Side-chain replacements in a minibinder directed at HisF

The target was HisF, a subunit of bacterial imidazole glycerol phosphate synthase, an enzyme of histidine biosynthesis. The site consisted of largely hydrophobic strands, bordered by helices and loops bearing both nonpolar and charged side chains. All structures and binding outcomes described here were computational predictions, not measurements.

Target sequence used: MVVAIDAKKNPGNNSWQVYTHGGRKPIDLDAIDWAKKVEQLGAGEILLTSMDSDGTKDGYDISLNAKVSEAINIPVIASGGAGKLEHMAEVLKKGKADAVLAASIFHFGEYTVSDVKNYLGSAGLPVRPA

Starting minibinder, 86 residues: MSRRSRRGGREEYAQIFVSFFHPEKGLDLDLLFELYAQDYNEEERKELERIKKQIEKESKGMSKKEIIILVLNYMLAFMRRVAERR

Predicted structure:
Amino acid sequence: MVVAIDAKKNPGNNSWQVYTHGGRKPIDLDAIDWAKKVEQLGAGEILLTSMDSDGTKDGYDISLNAKVSEAINIPVIASGGAGKLEHMAEVLKKGKADAVLAASIFHFGEYTVSDVKNYLGSAGLPVRPA
Amino acid sequence: MSRRSRRGGREEYAQIFVSFFHPEKGLDLDLLFELYAQDYNEEERKELERIKKQIEKESKGMSKKEIIILVLNYMLAFMRRVAERR
């Protein structure tokens, strides 16, 4: 079962607050602590969305993804901020994510499956052959 | 802290999930499943087609976020079944 965590960076420190209701309702929970708790409760995977990066196309939140991935043992699916193929490689490598979700980068006809797989392979990531 | 490890069932390959919300069509499940089908044999592709139709049925009235989670749950379950058979 995939559990979604939406996180927004707190001002002035290196921590993130959990939000619910599609990013409209702040919850007084640290995102890393909440990720540990949902793993403990039996989550199979985490869909981790950076509210700060979402929609920007400037890249995923590398620090957020890395800190959550380091804190838990279940897969992390990185979400929010993809604007080009390099962003996927960065969050998989530096962000230690296990998977990526990208919405706007895959406009119909912009990239083929082979384009994505070839790029990630050339960046040293293990991908299934096309 | 000490070395972190992944639990059993670890995927050898990085996974790519795509959420295509076409301005006019909404979620483009055909393109999404075309991206996945390249990794699977004929029987597995038939299973993917059934999954696509089930998602189309279940996703009526859902928000964008709910549809993304629905698709992820179906696809991860499918990938797990395939891995167990291989």

Each round altered the incumbent, the best design up to that point. Round 1 introduced p.Arg7Ser into a binder loop, where the arginine had grazed target Asn73 and Ile74. Predicted binding held steady, and the incumbent was retained. Ser7 made no lasting contact, suggesting that the arginine had contributed little.

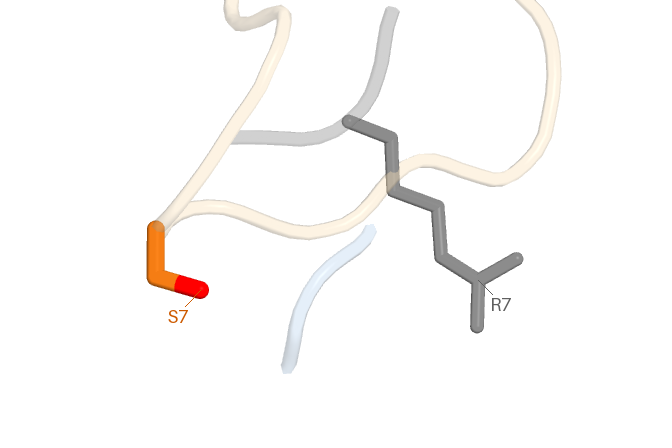
The p.Arg7Ser site, with the old binder laid onto the new pose, the old side chain gray and the new one orange; target residues, blue elsewhere, are too distant to be drawn. Here and below, any dashes link polar atoms that lie close in one sampled model; only those that persist from model to model count as bonds in the text.

Round 2 placed p.Ala83Asp in the binder's third helix, where alanine had no stable partner. The variant gained predicted affinity and became the incumbent. Asp83 formed a salt bridge with target Arg128, so the likely benefit was a charge pairing that a methyl group could not provide.

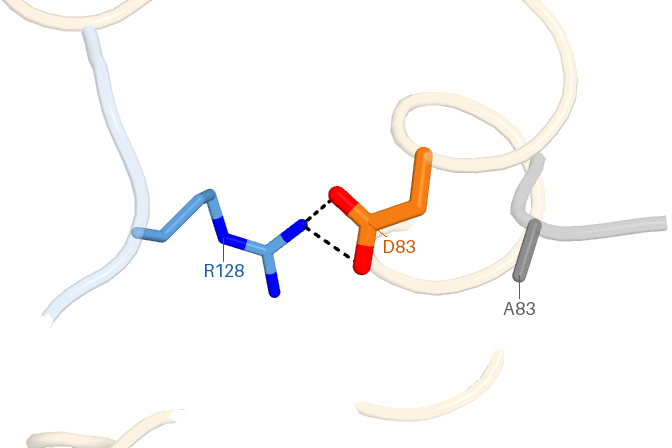
The p.Ala83Asp replacement beside target Arg128.

Round 3 tested p.Glu11Phe at a loop position without a persistent target contact. The binder was predicted to grip the target better, and the replacement was carried forward. Phe11 lay against target Glu45, Pro75, Asp98 and Ala99, while binder Arg10 gained hydrogen bonds to target Ser69 and Ile72. The ring probably covered nonpolar surface in a patch whose acidic residues would disfavor glutamate.

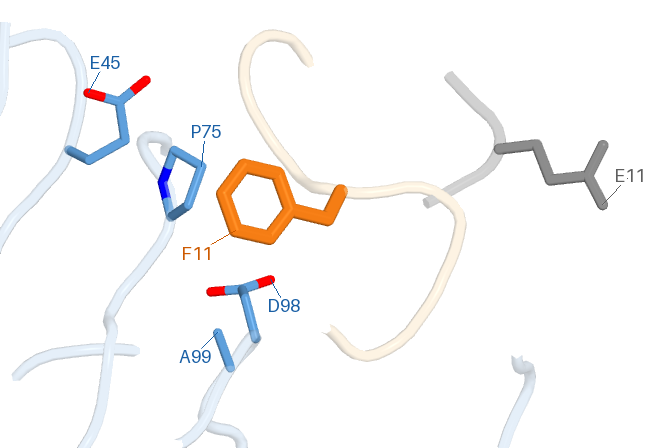
The p.Glu11Phe replacement with target Glu45, Pro75, Asp98 and Ala99, the old binder laid onto the new pose.

Round 4 combined p.Tyr13Phe and p.Phe17Ile. Binder Tyr13 had rested along the target loop from Pro126 to Pro129. Phe17, in the binder's strand, had contacted target Ile77, Ala99 and Leu101 and paired through its backbone with Val100 and Ala102. The pair compromised predicted affinity and was dropped. Phe13 preserved the loop contacts, whereas Ile17 kept the backbone bonds but lost target Ala99. A branch close to the backbone may have fitted poorly, although neither replacement was isolated.

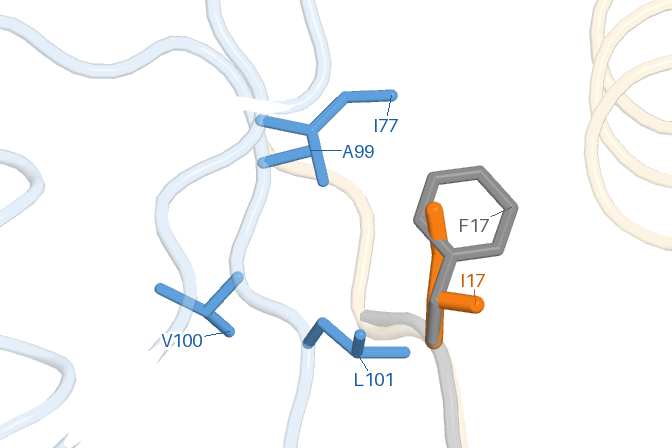
The p.Phe17Ile replacement among target Ile77, Ala99, Val100 and Leu101.

Round 5 joined p.Phe17Tyr, at the same hydrophobic patch, to p.Asp39Gln in the first helix, where aspartate had only brushed target Val113, Ser114 and Lys117. The computed outcome was strongly negative, and the incumbent stood. Tyr17 kept the phenylalanine's contacts and Gln39 hydrogen-bonded to target Lys117, so the contacts did not explain the loss. Burial of a hydroxyl and removal of a charge near lysine were both possible costs.

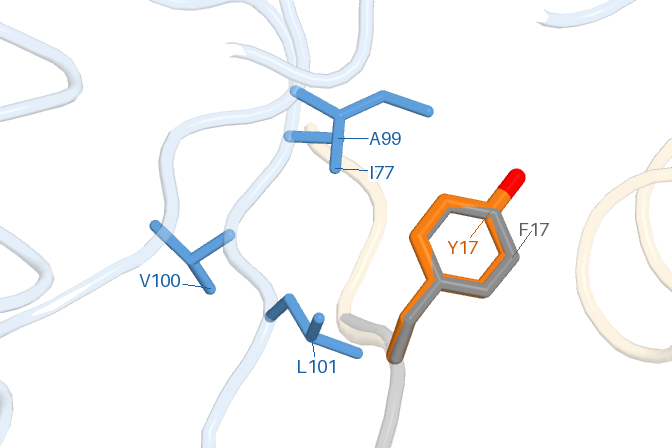
The p.Phe17Tyr replacement among target Ile77, Ala99, Val100 and Leu101.

Round 6 paired p.Asp39Glu, which lengthened that weakly engaged acid, with p.Ile69Val in the third helix, where isoleucine had touched target Val2 and Leu47. Predicted affinity moved upward, and both replacements were kept. Glu39 formed a salt bridge with target Lys117, lay against Val113 and Ser114, and hydrogen-bonded to the Ser114 backbone. Val69 retained only target Val2, and binder Lys65 gained a hydrogen bond to target Thr49. Glutamate's longer reach offered a plausible explanation, though this round could not apportion the gain.

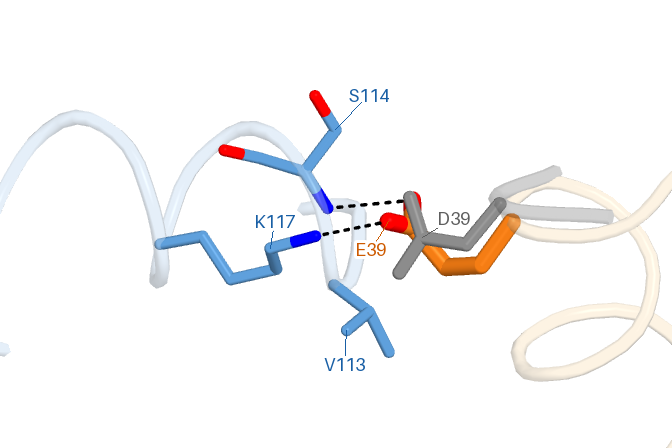
The p.Asp39Glu replacement with target Val113, Ser114 and Lys117.

Round 7 enlarged two binder rings through p.Phe11Tyr and p.Tyr13Trp; the originals had occupied the patch around target Pro75 and the Pro126 to Pro129 loop, respectively. Modelled binding declined, and neither was retained. Trp13 kept the same partners, while Tyr11 lost target Glu45. The added hydroxyl or the bulkier indole might have disturbed the fit.

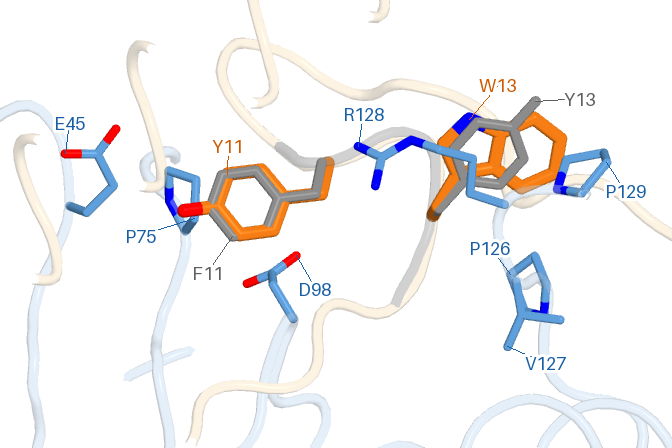
The p.Tyr13Trp and p.Phe11Tyr replacements with target Glu45, Pro75, Asp98 and Pro126 to Pro129.

Round 8 brought together p.Leu31Phe and p.Leu72Arg. Binder Leu31, in the first helix, had skimmed target His107, and Leu72, in the third, had rested against target Val2 and Leu47. The variant lost a great deal of predicted affinity and was discarded. It could not be placed reliably on the target, leaving its contacts uncertain. Forcing a charge against aliphatic side chains seemed the likelier cause on chemical grounds.

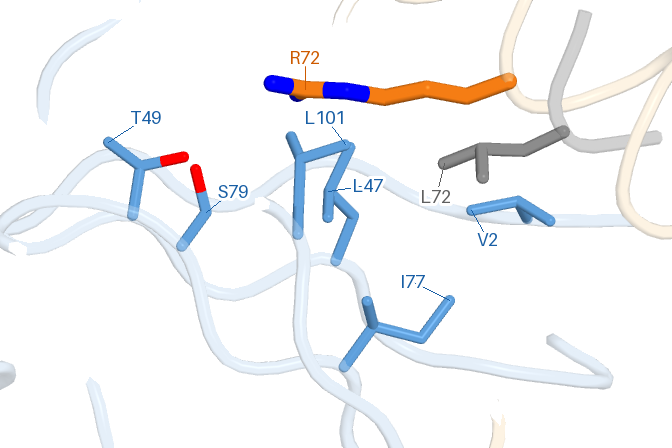
The p.Leu72Arg replacement with target Val2, Leu47, Thr49, Ile77, Ser79 and Leu101.

Round 9 tested p.Phe11Lys, removing the ring that had met target Glu45, Pro75, Asp98 and Ala99. The modelled grip on the target worsened, so phenylalanine stayed. Lys11 found no stable partner despite the nearby acids, and hydrogen bonds from binder Arg10 to target Ser69 and from binder Gln15 to target Arg128 were lost. Since neither glutamate nor lysine had engaged this patch, it apparently rewarded nonpolar coverage more than charge.

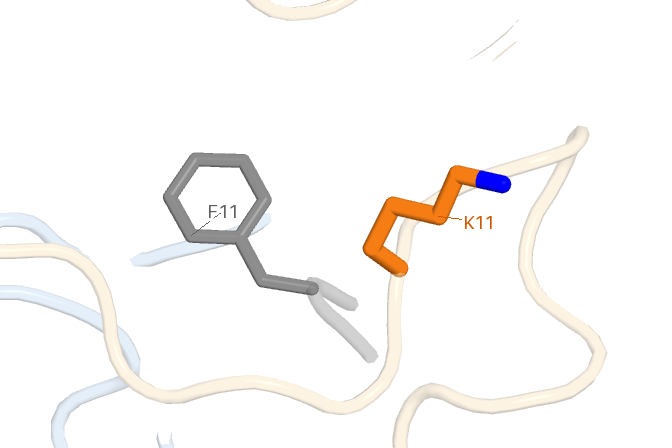
The p.Phe11Lys site, with the old binder laid onto the new pose and no target residue near enough to draw.

Round 10 applied p.Glu39Asn to the residue that had engaged target Val113, Ser114 and Lys117. The replacement compromised predicted affinity and was rejected. Asn39 made only glancing contact with target Ser114 and Lys117, without the salt bridge or the bond to the backbone. Together with the aspartate and glutamine variants, this suggested a need for both length and negative charge.

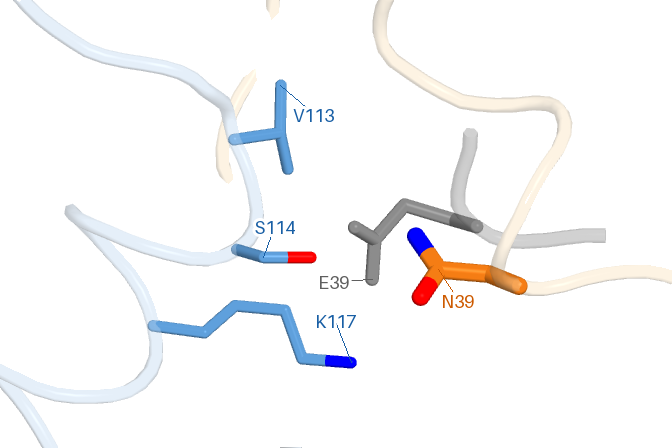
The p.Glu39Asn replacement with target Val113, Ser114 and Lys117.

Round 11 combined p.Ala14His and p.Ile16Asn. Binder Ala14, just before the strand, had touched target Leu92 and shared a backbone hydrogen bond with Pro126; Ile16, within the strand, had nestled against target Val116, Lys117 and Leu120. The computed effect was sharply negative, and both were dropped. His14 added contacts, including target Leu125 and the Asp98 backbone, but Asn16 retained only target Val116. A polar amide in a hydrophobic hollow was a likely penalty, although crowding by histidine could not be excluded.

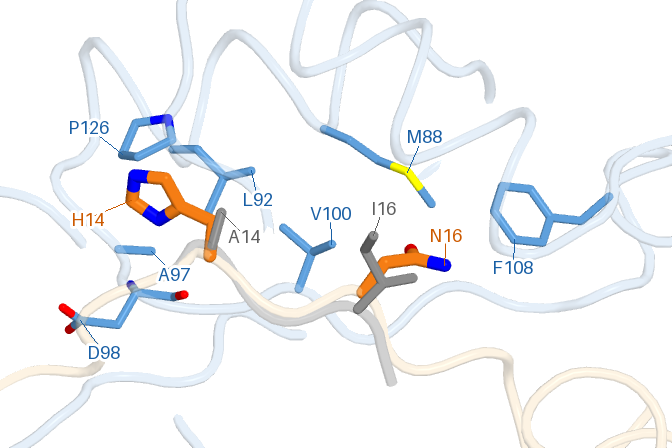
The p.Ile16Asn and p.Ala14His replacements with target Met88, Leu92, Ala97, Asp98, Val100, Phe108 and Pro126.

Round 12 introduced p.Gln15Tyr into the binder's strand. Glutamine had made backbone hydrogen bonds with target Asp98 and Val100, touched Ala99 and hydrogen-bonded to Arg128. Predicted affinity moved downward, leaving the incumbent in place. Tyr15 leaned against target Arg128 and kept the Val100 bond but lost Asp98 and Ala99. The ring may have loosened the strand pairing, and binder Arg86 also came close to the like charge of target Arg128.

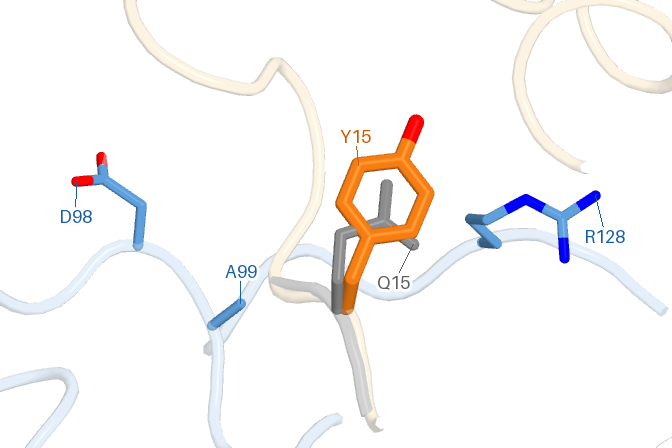
The p.Gln15Tyr replacement with target Asp98, Ala99 and Arg128.

Round 13 coupled p.Phe20Pro, at a loop position with no steady partner, to p.Gln38Asn in the first helix, where glutamine had grazed target Thr112. Predicted binding improved, and this variant became the incumbent. Pro20 only brushed target His107, and Asn38 made no lasting contact. Nearby, however, binder His22 gained target Phe108, and binder Pro23 gained target Ala103 and Ser104. Proline may have shaped the loop to present its neighbors, but the two replacements were not separated.

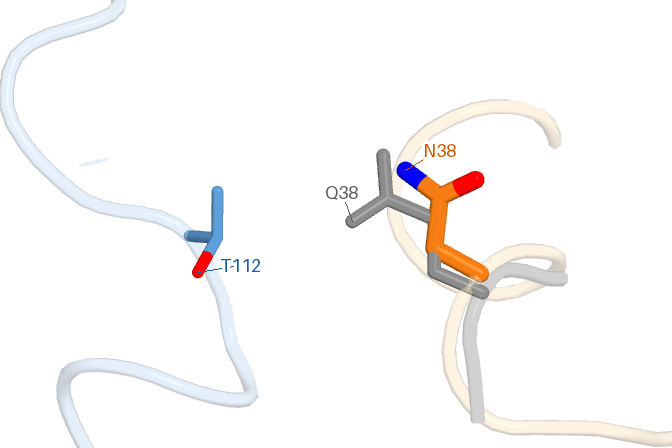
The p.Gln38Asn replacement with target Thr112.

Round 14 altered adjacent strand residues through p.Phe17Ile and p.Val18Phe. Binder Phe17 had covered target Ile77, Ala99 and Leu101, and Val18 had met target Phe106. The variant lost much of its predicted affinity and was set aside. Ile17 kept its backbone bonds but only Leu101 of those partners, while Phe18 reached target Phe106 and Val113. Binder Ile16, Ser19 and Pro23 also shed contacts, suggesting that the redistributed bulk unsettled the strand and the following loop.

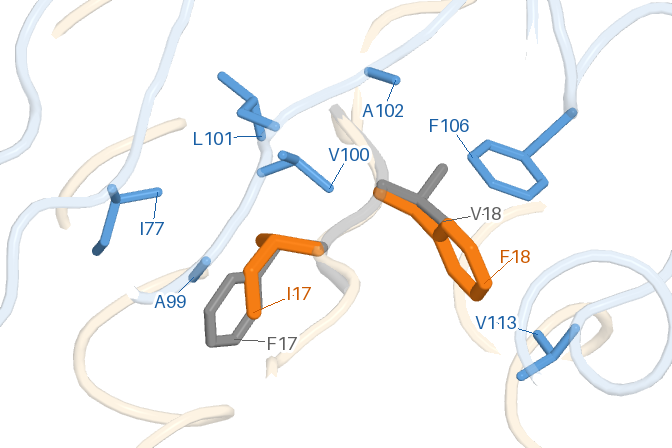
The p.Phe17Ile and p.Val18Phe replacements with target Ile77, Ala99 to Ala102, Phe106 and Val113.

Round 15 tested p.Phe17Leu alone, replacing the same ring over target Ile77, Ala99 and Leu101. The predicted grip was about the same, and phenylalanine was retained. Leu17 preserved the backbone pairing and the contacts with target Ile77 and Leu101. Neither aromaticity nor the contact with target Ala99 therefore appeared essential; leucine, which branches farther from the backbone than isoleucine, may have better mimicked phenylalanine.

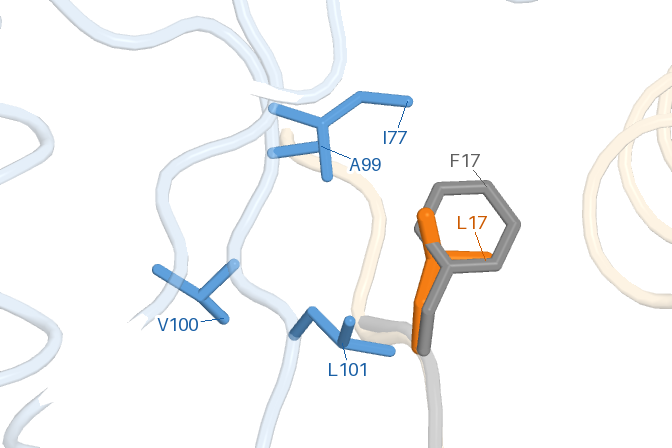
The p.Phe17Leu replacement among target Ile77, Ala99, Val100 and Leu101.

Round 16 paired p.Arg10Lys with p.Leu31Phe. Binder Arg10 had hydrogen-bonded from its loop to target Ser69, Ile72 and Ile74 and formed a salt bridge with Asp98, while Leu31 had contacted target His107. The pair spared predicted affinity but was not adopted. Lys10 kept the salt bridge and the bond to target Ile74 while losing the other hydrogen bonds, and Phe31 added target Phe106, so losses and gains may have cancelled. Tolerance of Phe31 here also pointed to Arg72 as the liability in round 8.

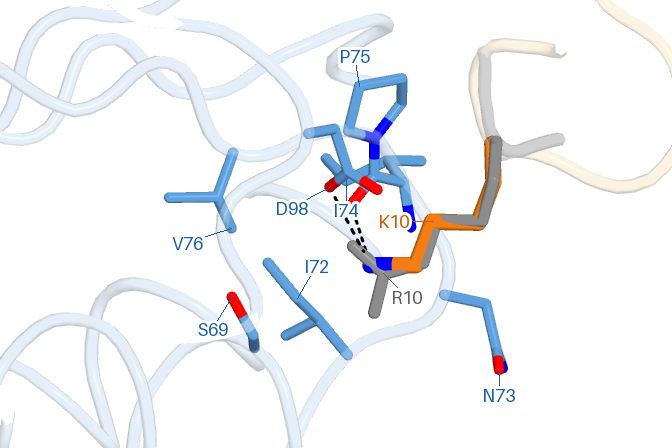
The p.Arg10Lys replacement with target Ser69, Ile72 to Val76 and Asp98.

Round 17 combined p.Ala14Val, where alanine had met target Leu92 and Pro126, with p.Val18Pro, where valine had met target Phe106. Predicted affinity did not move appreciably, and the incumbent remained. Val14 added target Leu125 and Pro18 added target Val113, but binder Ser19, Pro23 and Glu39 lost interactions. These compact nonpolar residues seemed to be accommodated without net benefit.

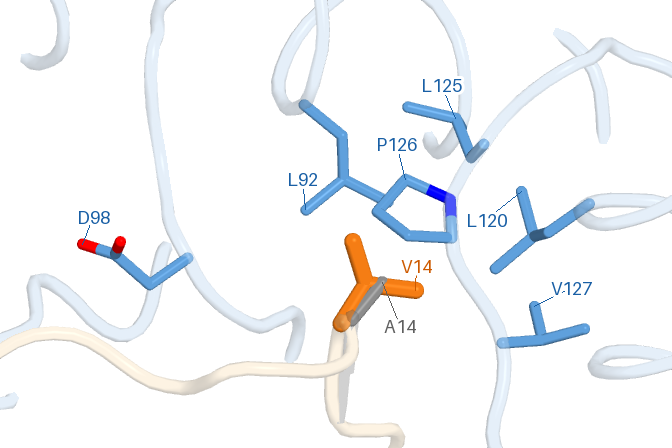
The p.Ala14Val replacement with target Leu92, Asp98, Leu120 and Leu125 to Val127.

The best design overall was that of round 13, carrying p.Glu11Phe, p.Phe20Pro, p.Gln38Asn, p.Asp39Glu, p.Ile69Val and p.Ala83Asp. It was predicted to bind far better than the starting design, and its interface was modelled with confidence.

Final sequence: MSRRSRRGGRFEYAQIFVSPFHPEKGLDLDLLFELYANEYNEEERKELERIKKQIEKESKGMSKKEIIVLVLNYMLAFMRRVDERR

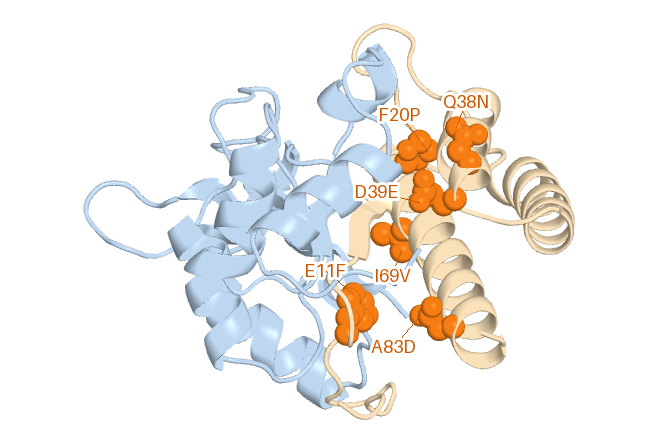
The whole final complex, with the target pale blue, the binder pale orange and side chains differing from the start shown as orange spheres.

Taken together, the predictions favored a binder strand paired with the target backbone from Asp98 to Ala102. Along this binder segment they favored alanine or valine at position 14, glutamine over tyrosine at 15, hydrophobic isoleucine at 16, phenylalanine or leucine at 17 and a compact nonpolar residue at 18. The preceding loop was best served by a basic residue at 10 facing target Asp98, phenylalanine at 11 and tyrosine at 13. Proline at 20, tested only with asparagine at 38, accompanied closer contact between the following loop and the target.

On the binder's helices, the favored arrangement was glutamate at 39 reaching target Lys117, aspartate at 83 opposite target Arg128 and leucine at 72 against target Val2 and Leu47. Binder Lys65 and Arg80 formed further salt bridges to target Asp6 and Glu45, but were never varied. The predictions argued against charge at binder position 11 and a short neutral side chain at 39. Less directly, through paired replacements, they also disfavored enlarging the rings at 11 and 13 together, isoleucine at 17, especially beside a bulky residue at 18, and polar or charged groups at the hydrophobic positions 16, 17 and 72.